Side-chain replacements in a minibinder for ElaA

A tryptophan sits on a strand of ElaA, a protein from Enterobacterales, where a helix, a loop and a strand of a 94-residue minibinder all met it in the starting model. That binder strand paired with the target's backbone, while the binder's N-terminal loop lay across neighbouring strands.

The target sequence: MDGDDLVGDNRHILGWHQDELVAYARILKSDNESDPVVIGRVIVSDAWRGAKLGQQLMAKTLESCGRHWPDKPLYLGAQAHLQPFYARFGFIPVTDVYDEDGIPHRGMAREVHQA

The starting binder: SPFGFLSAAFTEVVRIIQLSPTGEEALREIRRYFRANPEEGVIGVELLAATETIIVLRDRYRSGRVLIVNVDRGLPENPDLIGWLDVNIREVPQ

All structures and binding changes described here came from computer predictions, and none was measured. Each mutant was made from the best design so far and compared with it, and only beneficial ones were carried forward.

The first mutant, Y33F, removed a hydroxyl from a tyrosine in the binder's second helix that had no lasting contact with ElaA. It was predicted to be neutral. The phenylalanine also stayed clear of the target, which probably explains the result.

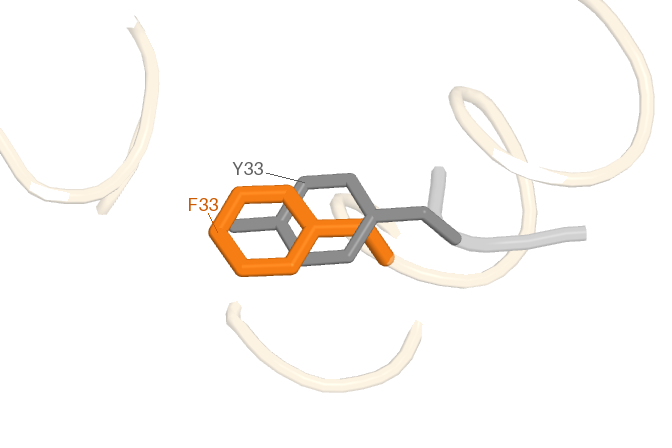
Y33F, with the old side chain in gray and the new in orange; target residues, blue in other close-ups, are too distant to appear. These views use one predicted model apiece and draw its polar contacts as dashes; the text goes by what most predictions agree on, which may be fewer bonds.

R15A/L85R changed a first-helix arginine that rested against target W16 and D19, along with a fourth-strand leucine whose backbone hydrogen-bonded to target L14. The pair was predicted to be deleterious. The binder could no longer be placed reliably, and this mutant alone could not show which replacement was responsible.

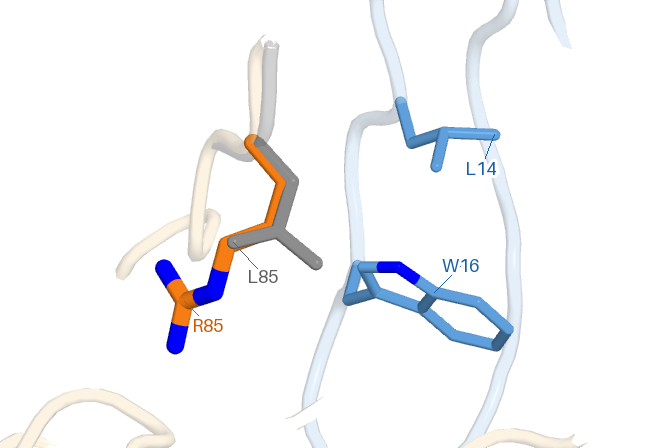
L85R beside target L14 and W16.

L81R put a charge on a binder loop residue that only grazed target W16 and H17. The prediction was neutral. Arginine brushed the same two residues just as lightly, suggesting that this side chain contributed little to the interface.

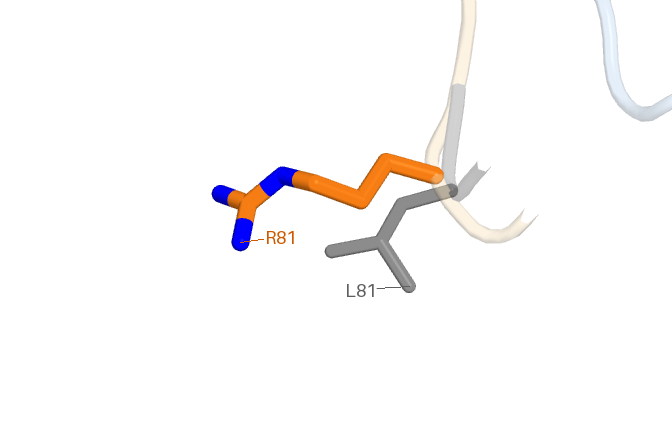
L81R, with no target residue near enough to draw.

R15A was then tried alone, trimming the arginine that lay against target W16 and D19 to a methyl group. It was predicted to be deleterious and left the binding pose uncertain, so this replacement could do harm without L85R. Arginine can lie along an aromatic ring and complement a nearby acid, and alanine probably lost both advantages.

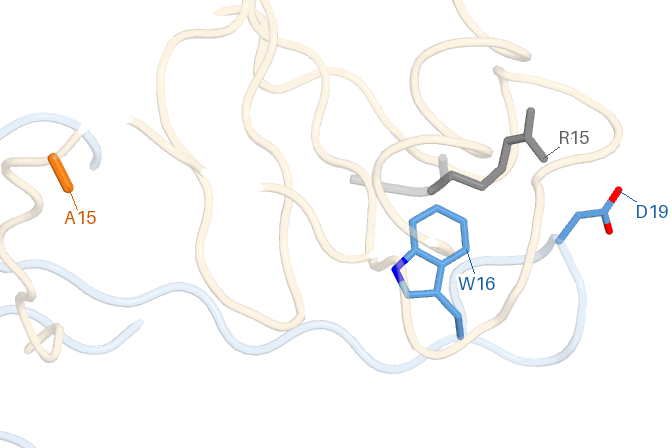
R15A overlaid on the earlier pose, with target W16 and D19.

W84N/I89L altered two sites on the fourth strand. Binder W84 nestled between target strand residues I13, L14, G15 and A23 and helix residues L53, Q56, L57 and K60, while binder I89 touched target L6 and H12. The predicted effect was strongly deleterious, with no dependable pose. A small, polar asparagine would plausibly leave the tryptophan's pocket underfilled, although neither replacement was tested separately.

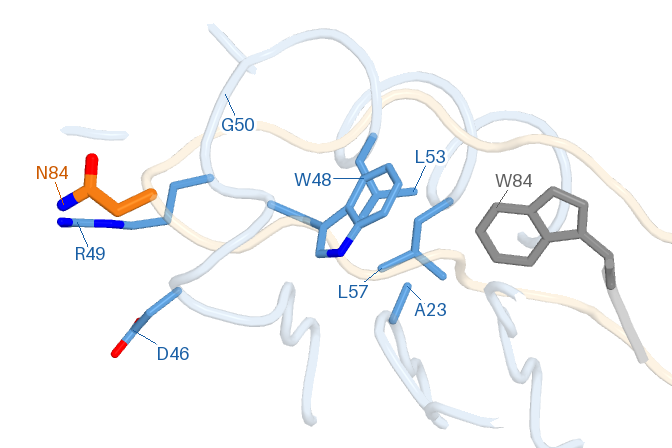
W84N overlaid on the earlier pose, with target residues including A23, W48, L53 and L57.

In the binder's N-terminal loop, F5W enlarged a ring that sat against target Y24, R41 and I43. This was predicted to be neutral. The tryptophan left those partners and merely skimmed target D5, and the contacts do not explain why that cost nothing.

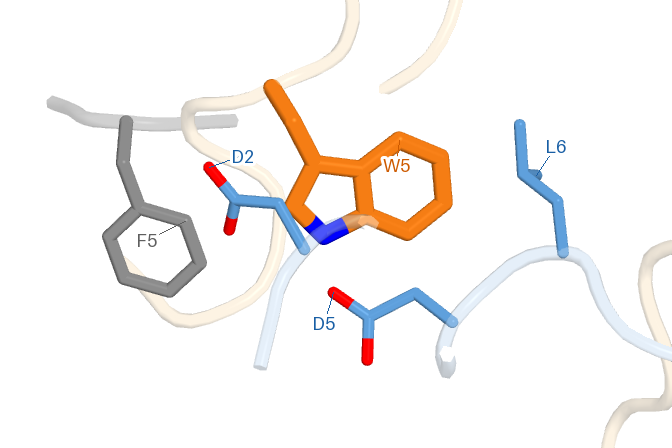
F5W near target D2, D5 and L6.

W84Y offered a smaller aromatic to the pocket that tryptophan filled between the target's sheet and helix. The replacement came out neutral in the prediction. Tyrosine kept target G15, Q56, L57 and K60 and added a hydrogen bond to Q56. Elsewhere, binder L6 reached target M1 and binder I82 reached target V22. These gains may have offset the reduced packing in the pocket.

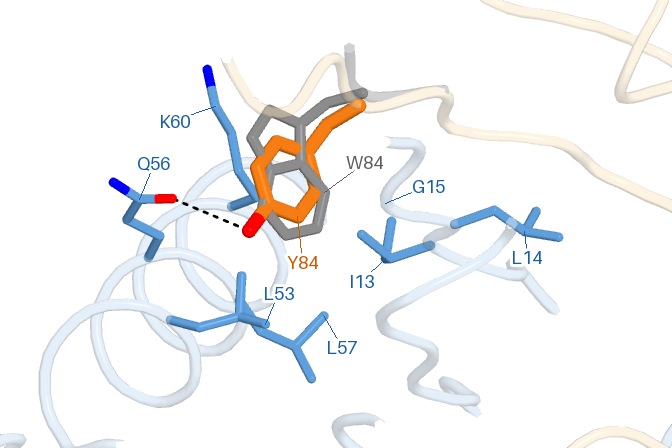
W84Y among target residues including G15, Q56, L57 and K60.

R15V exchanged the arginine beside target W16 and D19 for a short, branched hydrophobe. It was predicted to be strongly deleterious, and no reliable complex emerged. Like alanine, valine lacks arginine's reach and charge. It is also less comfortable in a helix, which may account for the larger penalty.

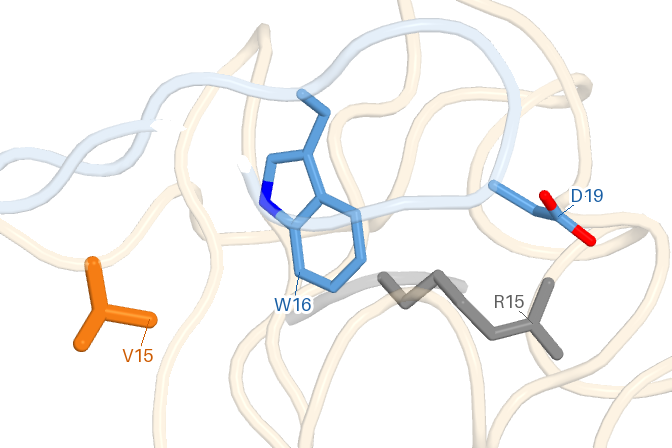
R15V overlaid on the earlier pose, with target W16 and D19.

G74E added an acidic side chain to the binder's third strand, where glycine had made no stable target contact. Predicted to be beneficial, this mutant became the best design so far. The glutamate formed a salt bridge with K60 on the target helix, a likely source of the gain. The interface also adjusted elsewhere: binder F10 met target H12 and binder P79 made a backbone hydrogen bond to target Q18, while binder D72 lost its salt bridge to target R11.

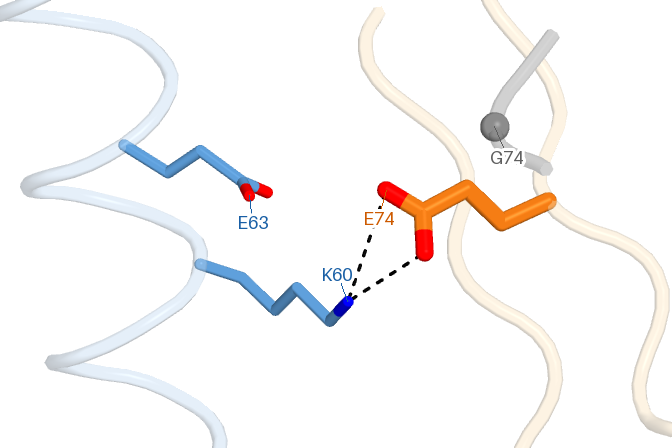
G74E with target K60 and E63.

V87S put a small polar residue in the fourth strand, at a valine whose backbone paired with target H12. The prediction was strongly deleterious, leaving the binder without a trustworthy pose. Serine can make the same backbone bonds, but it favors strands less than valine does and may have loosened the pairing.

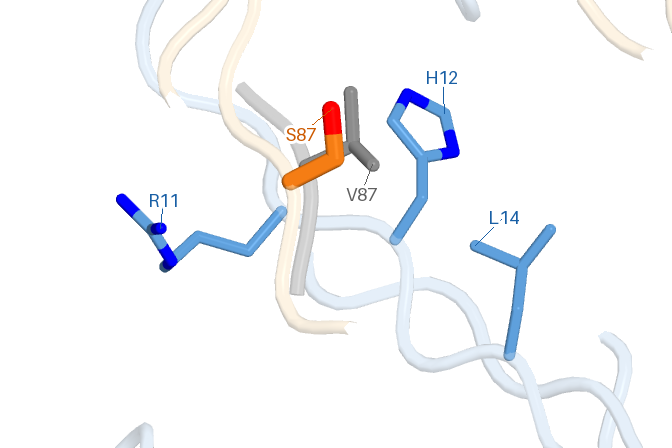
V87S with target R11, H12 and L14.

E74D shortened the binder acid that paired with target K60 by one carbon. It was predicted to be deleterious. The salt bridge survived, and binder D72 regained target R11, but binder P79 lost its bond to target Q18 and binder N88 came away from R11. Perhaps the shorter side chain could reach the lysine only at some cost to the surrounding fit.

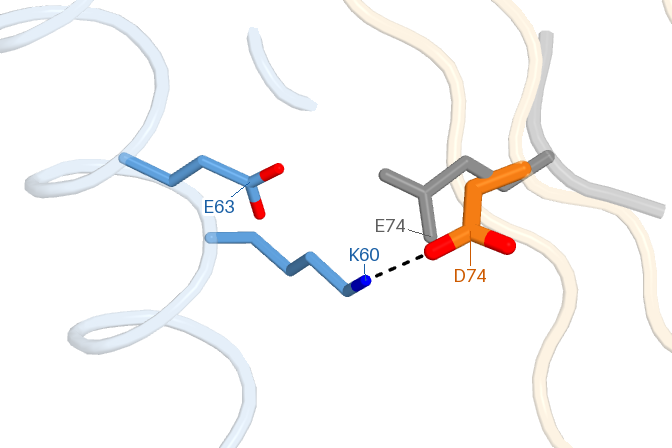
E74D with target K60 and E63.

D86N removed the charge from a fourth-strand aspartate that formed salt bridges with target R11 and R67, hydrogen-bonded to S64 and touched I13. The computed effect was deleterious. Asparagine still touched I13 and hydrogen-bonded to R11 and S64, but both salt bridges were gone. Since the two side chains are similar in shape, charge was probably what mattered beside these arginines.

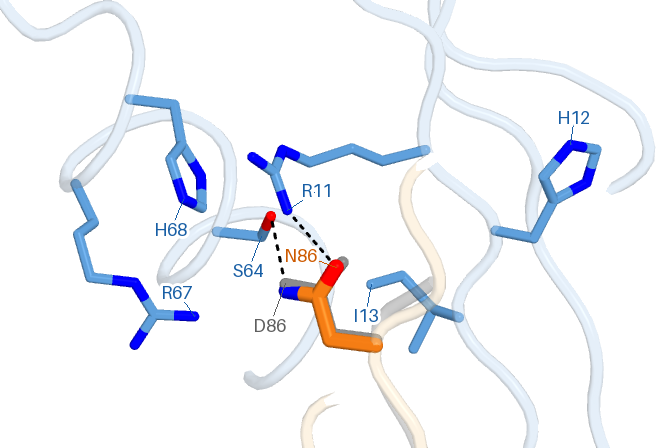
D86N among target residues including R11, I13, S64 and R67.

P2W/L6R changed two residues of the binder's N-terminal loop, a proline touching target I43 and a leucine touching target Y24. Together they were predicted to be strongly deleterious. The tryptophan spread over target L21 through Y24 and I43, while binder F3 lost its hold on V22, A23 and I43. The arginine only grazed target M1. Displacement of F3, loss of the leucine's packing, or both could explain the result.

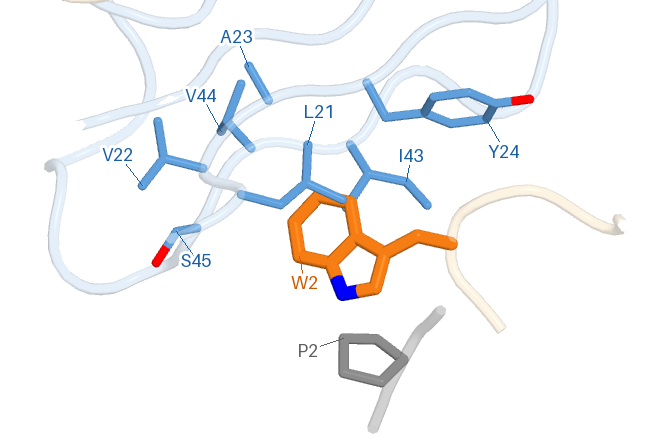
P2W with target residues including L21, V22, A23, Y24 and I43.

V14M/L81R combined a replacement in the first helix, where valine touched target W16, with the loop replacement at the fringe of target W16 and H17. This mutant was predicted to be beneficial, and both changes were carried forward. Methionine settled against target L14, binder R15 gained contact with target D19, and binder R81 stayed peripheral. Because L81R alone had been neutral in the starting design, the longer, helix-friendly methionine was the likelier contributor.

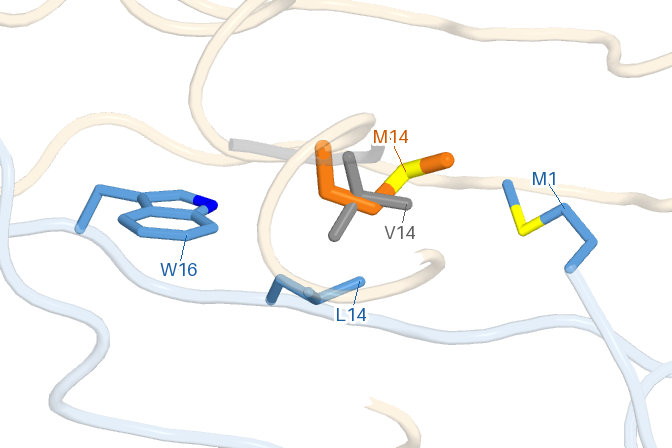
V14M with target M1, L14 and W16.

F10W/I82L replaced a first-helix phenylalanine lying against target M1 and H12, and a loop isoleucine contacting target G15, W16, H17, W48 and L53. The combination was predicted to be neutral. Tryptophan contacted target L6 instead, leucine retained W16, H17 and W48, and binder W84 lost target L53. Both sites may tolerate a related hydrophobe, or opposing effects may have cancelled.

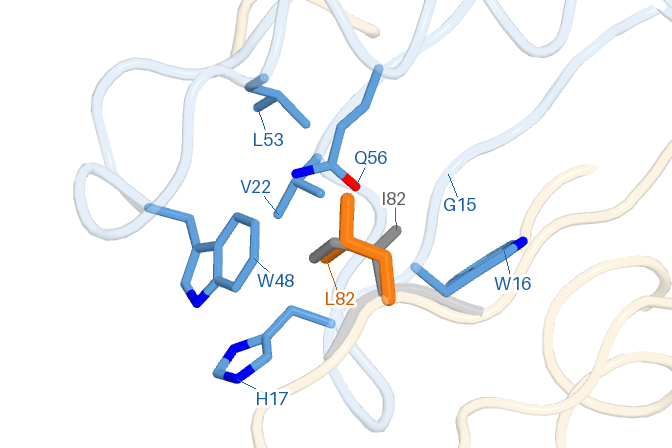
I82L among target residues including W16, H17, W48 and L53.

V45Y placed a large aromatic in the binder's first strand, where valine scarcely reached target M1. Its predicted effect was neutral. Tyrosine found no consistent partner on the target, so the extra bulk apparently went unused.

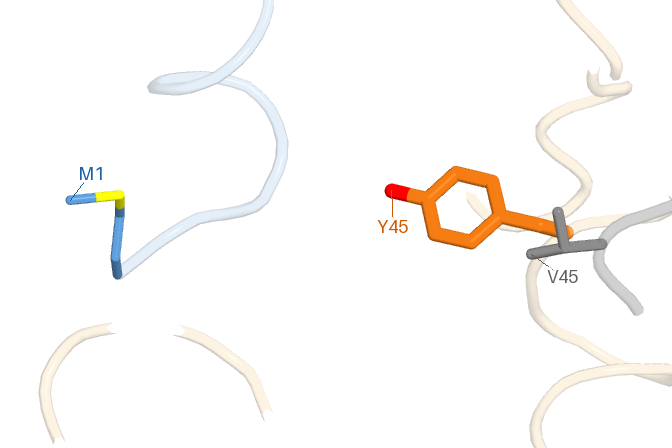
V45Y near target M1.

D59I swapped an acid for a branched hydrophobe at a second-strand position with no persistent target contact. It was predicted to be strongly beneficial and was kept. Isoleucine packed against target M1, as did binder A9, while binder Y61 hydrogen-bonded to the M1 backbone and touched target D2. A nonpolar, strand-favoring residue probably made a better resting place for the target's N-terminal methionine.

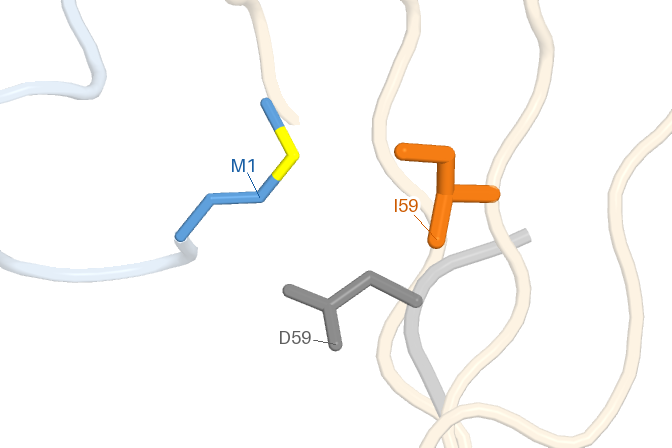
D59I with target M1.

The best design overall carried V14M/D59I/G74E/L81R. Its interface was modelled with confidence, and its predicted binding was far better than that of the start.

The final binder: SPFGFLSAAFTEVMRIIQLSPTGEEALREIRRYFRANPEEGVIGVELLAATETIIVLRIRYRSGRVLIVNVDRELPENPDRIGWLDVNIREVPQ

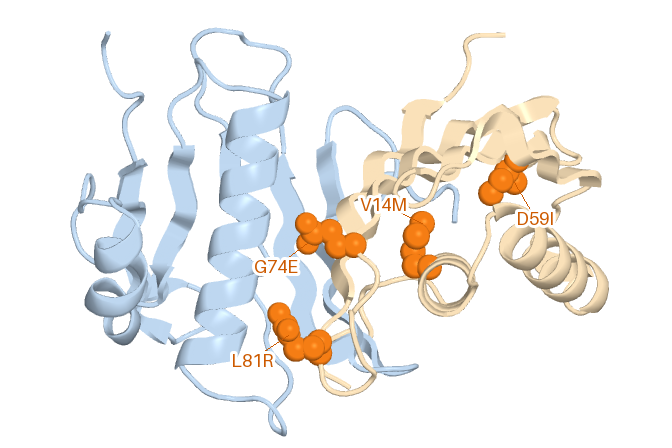
The final complex, with ElaA in pale blue, the binder in pale orange and the side chains that differ from the start as orange spheres.

Against ElaA, the predictions favored a binder strand that paired through G83, L85 and V87 with target W16, L14 and H12, with valine much preferred to serine at 87. Along that strand, they favored an aromatic at 84, either tryptophan or tyrosine, and a negative charge at 86 facing target R11 and R67. Around it, they favored glutamate at binder position 74 for target K60, arginine at 15 for target W16 and D19, hydrophobic isoleucine at 59 for target M1, and probably methionine at 14 for target L14.

The predictions argued against short side chains at binder position 15, a shorter acid at 74 and a neutral amide at 86, as well as the combinations W84N/I89L and P2W/L6R. The single replacements at 33, 45 and 81, which found no firm partner on the target, offered no predicted gain.